Q: What surface of the target does this nanobody cover? The target is the thyroglobulin type-1 domain of human insulin-like growth factor-binding protein 5.

Target: QGPCRRHMEASLQELKASPRMVPRAVYLPNCDRKGFYKRKQCKPSRGRKRGICWCVDKYGMKLPGMEYVDGDFQC

Starting nanobody: EVQLVESGGGLVQPGGSLTLSCAASGSISGLYLMAWYRQAPGKKRELVAGITIVGTTYYMDSVKGRFTISRDNAKNSVYLQMNSLRAEDTAVYYCAAGDPLNPPDSYWGQGTLVTVSS

Predicted starting complex, target first:
Amino acid sequence: QGPCRRHMEASLQELKASPRMVPRAVYLPNCDRKGFYKRKQCKPSRGRKRGICWCVDKYGMKLPGMEYVDGDFQC
Amino acid sequence: EVQLVESGGGLVQPGGSLTLSCAASGSISGLYLMAWYRQAPGKKRELVAGITIVGTTYYMDSVKGRFTISRDNAKNSVYLQMNSLRAEDTAVYYCAAGDPLNPPDSYWGQGTLVTVSS
């Protein structure tokens, strides 16, 4: 099972084990169908209609030179 | 803020072994992913091995069975044992740490060169 899917499952278990977790701790990673991280990760953000997005490799790490460009979404 | 410093790189013959070490300036116990990446000239930086906060490990296919990643939170250190080295393992190896759910917090070391050559 891929690293993103394992991360998602771990986050869900932490939510179930601690109902007082802050909402940002319950944000789940965006996984591809193979269970790896999608290159573009996004989460909701107060005051931003599009939320906040960033770029990662398939293991969820932001590499040097891997840039999110709003409006262009190039990762 | 965490600073990462790699050590243990060097020149080794094919078939040889090296242990890479990564010392952190602060606690790594809360960082979800610790990893070793490598970058050869002209190629993109790629994950070699990763270890999560709960001990789950990931390896690129070409190093499975030869490399072992480990994590010692009490010593704020991450290690990569490299055995049966091949010429294609030649690269600068980088220690990395981060939390995929908090993107500003990815940390990288300066790199340590591993050269596998006769």
């Amino acid at each position: 099972q891929g690293p993103c899917r394992r991360h998602m499952e771990a986050s869900l278990q932490e939510l179930k084990a601690s109902p007082r977790m802050v909402p940002r701790a319950v944000y789940l990673p965006n996984c591809d169908r193979k269970g790896f991280y999608k290159r573009k990760q996004c989460k909701p953000s107060r005051g931003r209609k599009r939320g906040i997005c960033w770029c990662v490799d398939k293991y969820g790490m932001k590499l040097p030179g891997m840039e999110y460009v709003d409006g262009d979404f190039q990762c | 803020e965490v600073q990462l410093v790699e050590s243990g790189g060097g020149l080794v013959q094919p078939g040889g072994s090296l242990t890479l070490s990564c010392a952190a300036s602060g606690s790594i116990s809360g960082l979800y992913l610790m990893a070793w990446y490598r970058q050869a000239p002209g190629k993109k930086r790629e994950l070699v091995a990763g270890i999560t906060i709960v001990g789950t490990t990931y390896y690129m296919d070409s190093v499975k069975g030869r490399f072992t990643i480990s994590r010692d939170n009490a010593k704020n250190s991450v290690y990569l044992q490299m055995n049966s080295l091949r010429a294609e393992d030649t690269a600068v190896y980088y220690c990395a740490a981060g939390d995929p759910l908090n993107p500003p917090d990815s940390y990288w070391g300066q790199g340590t060169l591993v050269t596998v050559s006769s």

A: It spans a target helix bearing Pro3 and His7, a strand bearing Trp54, and a loop from Asp57 to Pro64. The binder's CDR loops reach all three, while its framework residues Tyr37, Arg45, Leu47 and Trp108 lie against the target loop. Numbering is sequential along each chain and follows no antibody scheme. All structures and binding effects here are computed, not measured, and reflect how a structure prediction model rates the interface.

Q: With the starting design as the template, meaning the best so far, what comes of tyrosine 32 to phenylalanine in CDR1 and glycine 98 to leucine in CDR3?

A: Predicted binding is slightly stronger, and this variant becomes the template. Phe32 gives up the tyrosine's contact with target His7. Gly98 only grazes target Met61, whereas Leu98 rests on Gly60. Binder Thr56 also gains a hydrogen bond to target Arg6, and Ser106 reaches target Met61. Leucine may fill a gap, but neither mutation is tested alone.

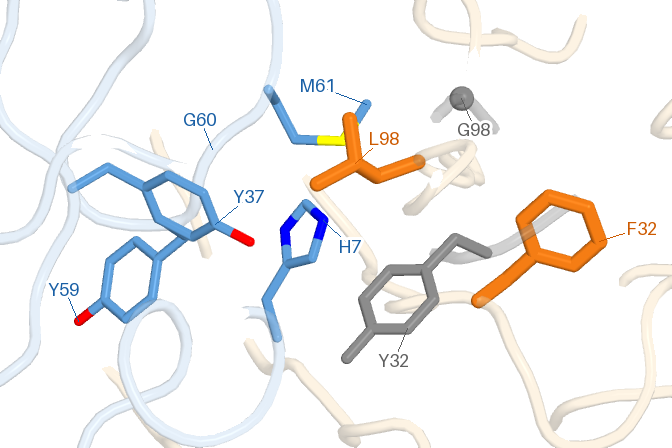
Tyrosine 32 to phenylalanine and glycine 98 to leucine, with old side chains gray, new ones orange, and target residues, including His7, Gly60 and Met61, blue. These views use one predicted model apiece and draw its polar contacts as dashes; the text goes by what most predictions agree on, which may be fewer bonds.

Q: What about threonine 52 to tyrosine in CDR2 with serine 106 to glutamine in CDR3?

A: This variant is expected to be a weaker binder. In the template, Thr52 has no steady partner, while Ser106 touches target Met61 and hydrogen-bonds to the Lys62 backbone. The variant cannot be placed reliably, so its contacts offer no explanation.

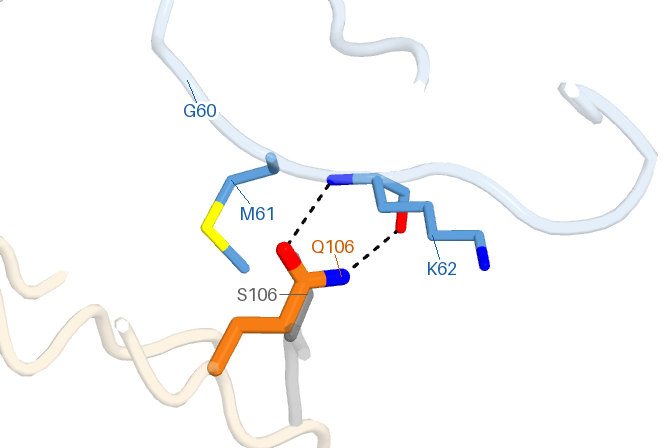
Serine 106 to glutamine beside target Gly60, Met61 and Lys62.

Q: And alanine 96 to tryptophan, alanine 97 to tyrosine and proline 104 to aspartate, all in CDR3?

A: Together they are predicted to be severely damaging. Ala96 sits against target Met61, Ala97 brushes it, and Pro104 lies on target Trp54. No trustworthy pose emerges. The large rings may crowd the methionine, or aspartate may suit the tryptophan face poorly.

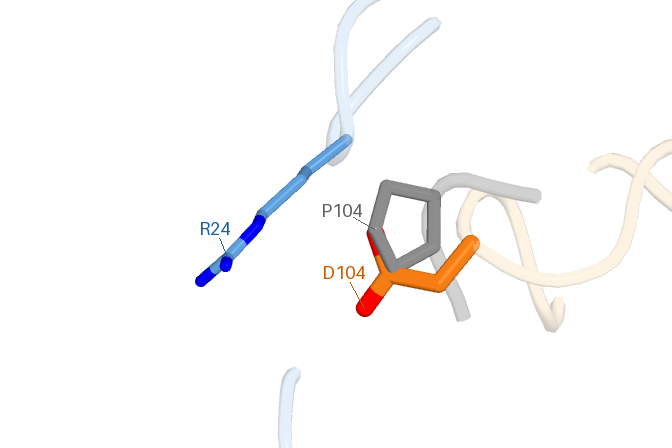
Proline 104 to aspartate near target Arg24, with the old binder overlaid on the new pose.

Q: How do serine 29 to leucine and leucine 33 to isoleucine in CDR1 fare with serine 106 to threonine?

A: The variant is inferior by the score, so the template stays. Ser29 has no stable contact, Leu33 leans on target Tyr59, and Ser106 bonds to the target backbone. Branching near the main chain might fit badly at 33 or 106, but the new arrangement is too uncertain to tell.

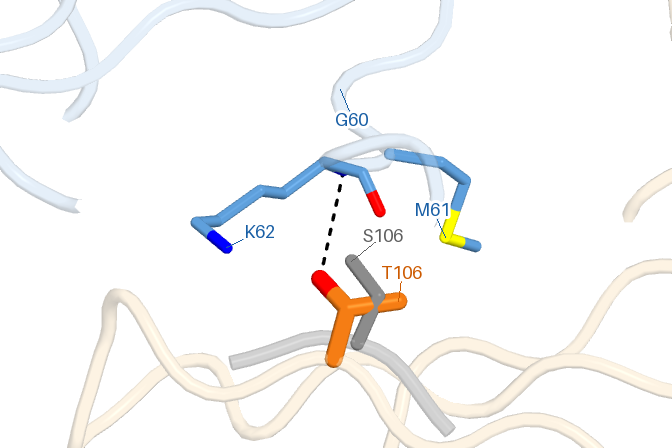
Serine 106 to threonine with target Gly60, Met61 and Lys62.

Q: What follows from proline 100 to lysine and asparagine 102 to phenylalanine in CDR3?

A: Predicted binding is stronger, and both mutations enter the template. Where Pro100 touches target His7, Lys100 forms a salt bridge with Glu14 on the same helix. Phe102 loses asparagine's hydrogen bond to target Lys43 and only skims Tyr27, and binder Leu33 loosens from target Tyr59. The long, positive lysine reaching an acid plausibly outweighs those losses.

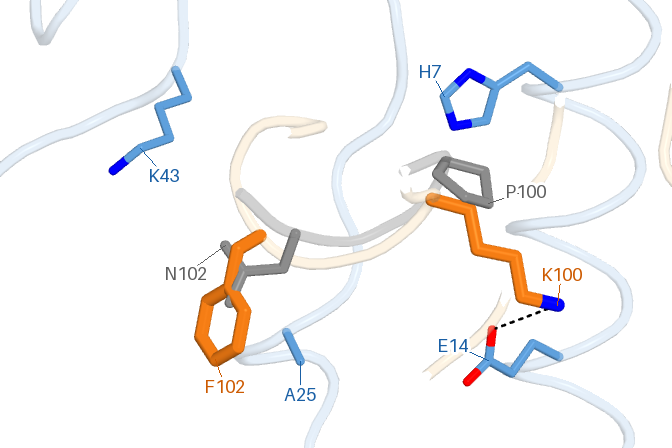
Proline 100 to lysine and asparagine 102 to phenylalanine among target His7, Glu14, Ala25 and Lys43.

Q: How about phenylalanine 32 to methionine with leucine 98 to glutamine?

A: That pair is predicted to be damaging. In this template Phe32 covers target Pro3, Arg6 and His7, and methionine misses Pro3. Gln98 trades leucine's packing against target Gly60 and Met61 for hydrogen bonds to target Tyr37 and the Gly60 backbone. Among other shifts, binder Ala96 leaves Met61. The new bonds may not repay the cost of stripping water from glutamine.

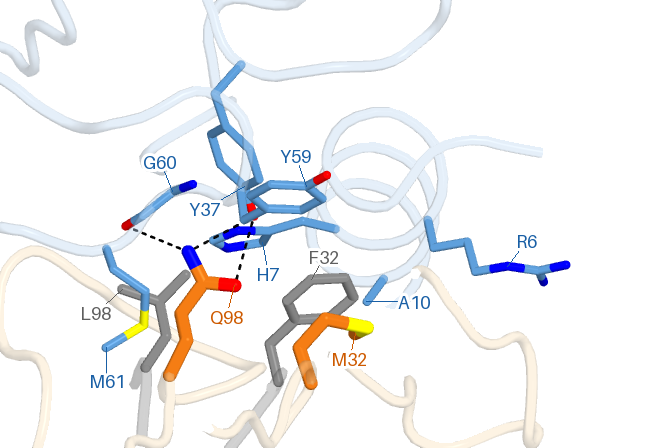
Leucine 98 to glutamine and phenylalanine 32 to methionine near target Arg6, His7, Tyr37, Gly60 and Met61.

Q: What does tyrosine 58 to tryptophan in CDR2 do alongside lysine 100 to glutamine?

A: Predicted binding is weaker. Trp58 keeps target Pro3 and Tyr59 and adds Gly2 and Phe36, but loses tyrosine's hydrogen bond to the Gln1 backbone. Neutral Gln100 touches target Ala10 and makes a backbone hydrogen bond to His7, but forfeits the salt bridge. Binder Trp108 also slips off target Met61 and Pro64. Either mutation could be responsible.

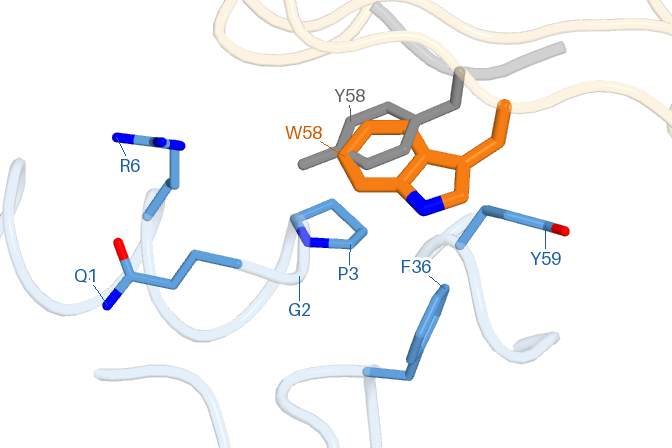
Tyrosine 58 to tryptophan amid target Gln1, Gly2, Pro3, Phe36 and Tyr59.

Q: And phenylalanine 32 to tyrosine with leucine 98 to arginine?

A: This variant is inferior to the template by the score. Arg98 retains leucine's contacts and adds hydrogen bonds to the target backbone at Tyr59 and Gly60. However, Tyr32 leaves target Pro3 and Arg6 and scarcely reaches His7, and framework packing against target Asp57 and Pro64 is lost. Extra hydrogen bonds apparently do not compensate.

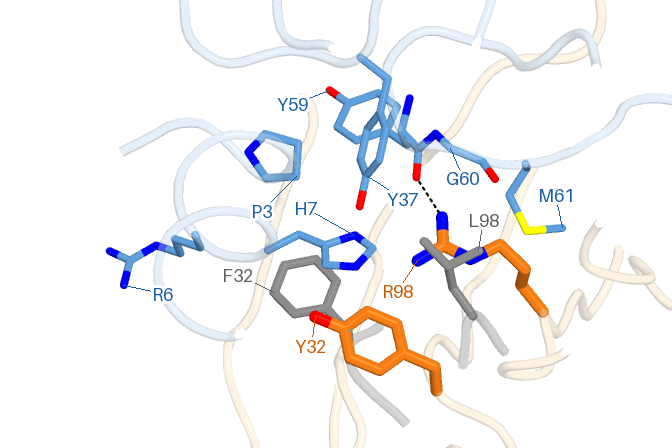
Leucine 98 to arginine and phenylalanine 32 to tyrosine beside target His7, Tyr59, Gly60 and Met61.

Q: What if phenylalanine 32 to tyrosine comes with phenylalanine 102 to asparagine?

A: The pair is predicted to be tolerated, with essentially no change, and the template stays. Tyr32 now hydrogen-bonds to the target backbone at Pro3 and His7. Asn102 replaces a faint touch on target Tyr27 with hydrogen bonds to Lys43 and the Ala25 backbone. These polar gains may offset reduced packing along the helix.

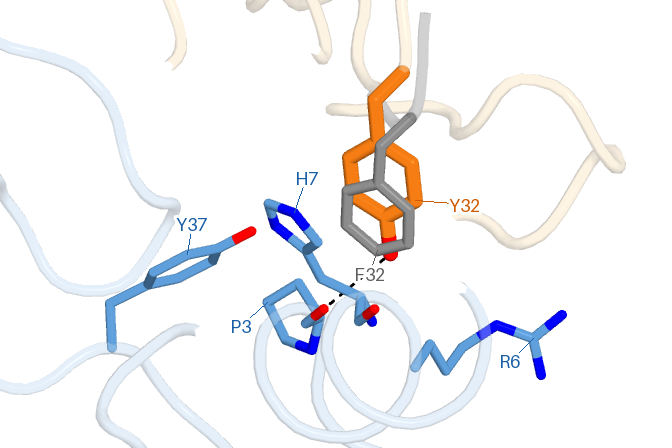
Phenylalanine 32 to tyrosine with target Pro3, Arg6, His7 and Tyr37.

Q: What happens with leucine 98 to glycine and phenylalanine 102 to arginine?

A: Predicted binding is about the same, and neither mutation is kept. Gly98 sheds most of leucine's contact with target Gly60 and Met61, and Arg102 finds no lasting partner. Binder Leu33 settles onto Met61, perhaps covering for the missing side chain.

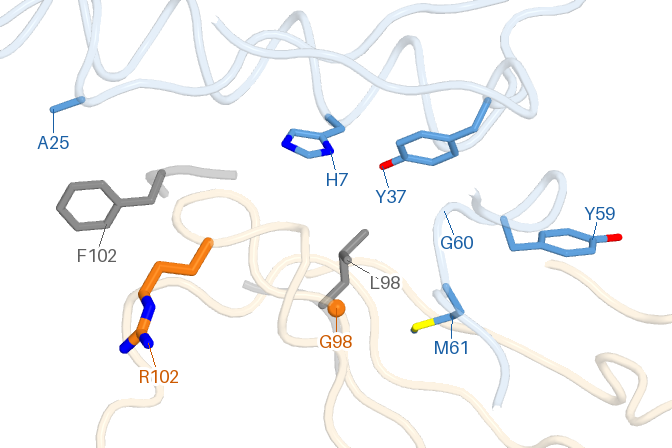
Leucine 98 to glycine and phenylalanine 102 to arginine near target Ala25, Gly60 and Met61.

Q: How does phenylalanine 32 to asparagine with alanine 96 to tyrosine compare?

A: It is expected to be a far weaker binder, and has no dependable pose. The mutations remove the ring lying on the target helix and put bulk where alanine meets target Met61. Either could disrupt the fit.

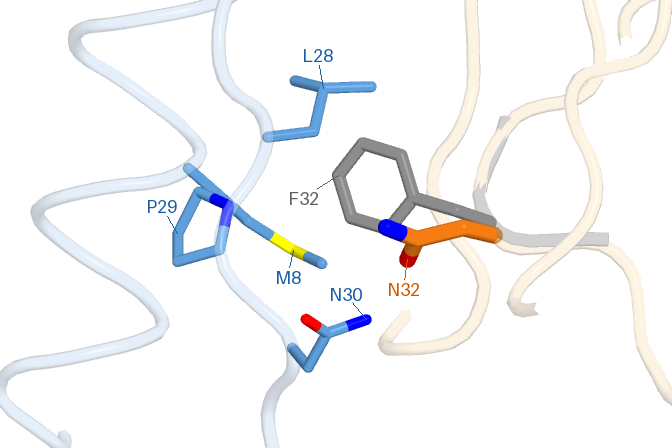
Phenylalanine 32 to asparagine near target Met8, Leu28, Pro29 and Asn30, with the old binder superimposed on the new pose.

Q: And leucine 98 to glycine with lysine 100 to proline?

A: Predicted binding is much weaker. Both the leucine against target Gly60 and Met61 and the lysine paired with Glu14 are gone, and the binder's placement becomes uncertain. Since Gly98 is tolerated with lysine present, the likely cause is losing the lysine, or both side chains together.

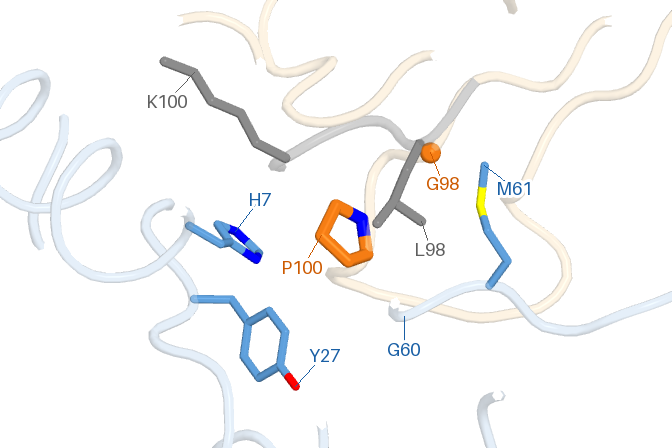
Lysine 100 to proline and leucine 98 to glycine near target His7, Tyr27, Gly60 and Met61, with the old binder laid over the new pose.

Q: What about alanine 96 to phenylalanine with proline 103 to glutamine in CDR3?

A: This variant is far inferior by the score. Ala96 contacts target Met61 and Pro103 rests against target Lys43 and Trp54, but their replacements cannot be located with confidence. Tryptophan, tyrosine and phenylalanine at 96 all accompany large setbacks, suggesting a tight space, although each comes with other mutations.

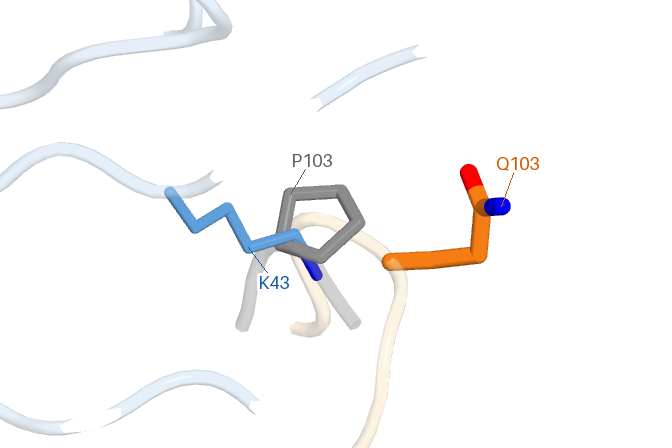
Proline 103 to glutamine beside target Lys43, with the old binder overlaid on the new pose.

Q: What results from leucine 33 to phenylalanine, valine 54 to glycine and leucine 101 to tyrosine, one in each CDR?

A: They are predicted to be advantageous, and the variant becomes the template. Phe33 lies against target Tyr59, which leucine only brushes. Leu101 touches target Ala25, whereas Tyr101 rests against Glu14 and hydrogen-bonds to it. Position 54 has no steady contact either way. Binder Lys100 adds packing with target His7, though some contacts with Pro3, Trp54 and Pro64 lapse. Aromatic pairing and a hydroxyl for the acid could both help, but their shares are unknown.

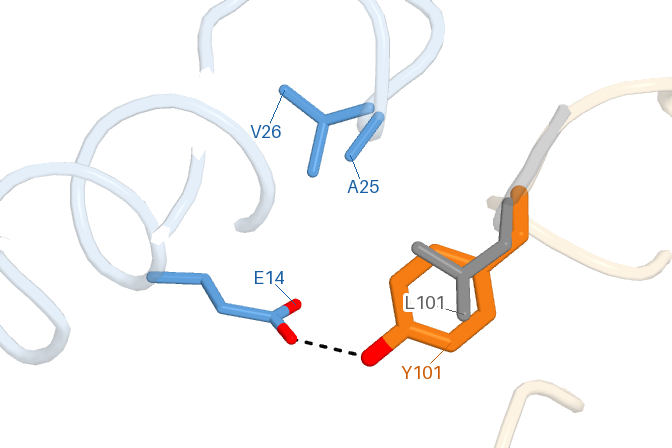
Leucine 101 to tyrosine with target Glu14, Ala25 and Val26.

Q: And phenylalanine 32 to tyrosine, lysine 100 to proline and phenylalanine 102 to asparagine?

A: Predicted binding is weaker, so the template stands. Tyr32 lets go of target Arg6 and His7. Pro100 keeps the His7 contacts but cannot form the Glu14 salt bridge. Asn102 preserves phenylalanine's contact with target Lys43 and adds hydrogen bonds to it and the Ala25 backbone. Because the mutations at 32 and 102 are tolerated together in the previous template, suspicion falls on losing lysine.

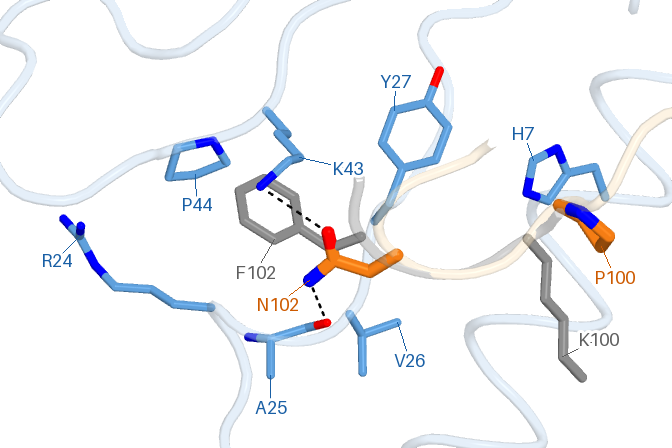
Phenylalanine 102 to asparagine and lysine 100 to proline among target His7, Ala25, Tyr27 and Lys43.

Q: Which design is best overall?

A: The current template, carrying Phe32, Phe33, Gly54, Leu98, Lys100, Tyr101 and Phe102. It is expected to be a far stronger binder than the start, and its interface is modelled with moderate confidence.

Its sequence: EVQLVESGGGLVQPGGSLTLSCAASGSISGLFFMAWYRQAPGKKRELVAGITIGGTTYYMDSVKGRFTISRDNAKNSVYLQMNSLRAEDTAVYYCAALDKYFPPDSYWGQGTLVTVSS

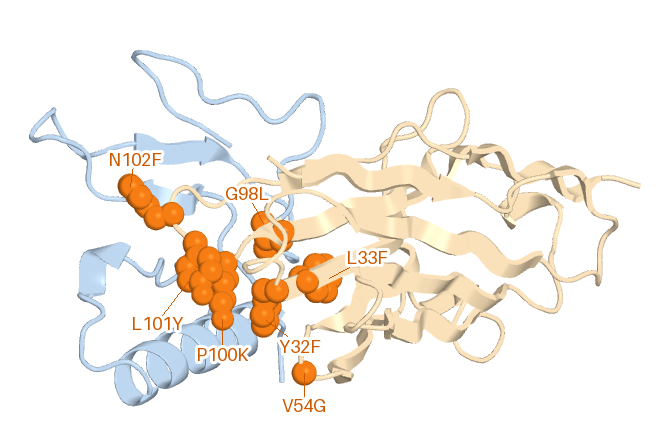
The whole final complex, with the target pale blue, the binder pale orange, and side chains that differ from the start as orange spheres.

Q: What does this target want from a binder?

A: Along the target helix, the predictions favor a positive side chain at binder position 100 and a hydrogen-bonding ring at 101, both facing Glu14, with Phe32 over Arg6 and His7 and Tyr58 by Pro3. At the target loop, they favor an aromatic residue at 33 against Tyr59, and Ala96, Leu98, Ser106 and Trp108 around Met61, with binder Tyr37 hydrogen-bonding to Asp57. Binder position 102 appears permissive, and 98 can accept glycine in some settings.

They argue against large rings at 96 and against removing the charge at 100. More tentatively, since the mutations come in groups, they disfavor long polar residues at 98 and replacing Ser106, Pro103 or Pro104.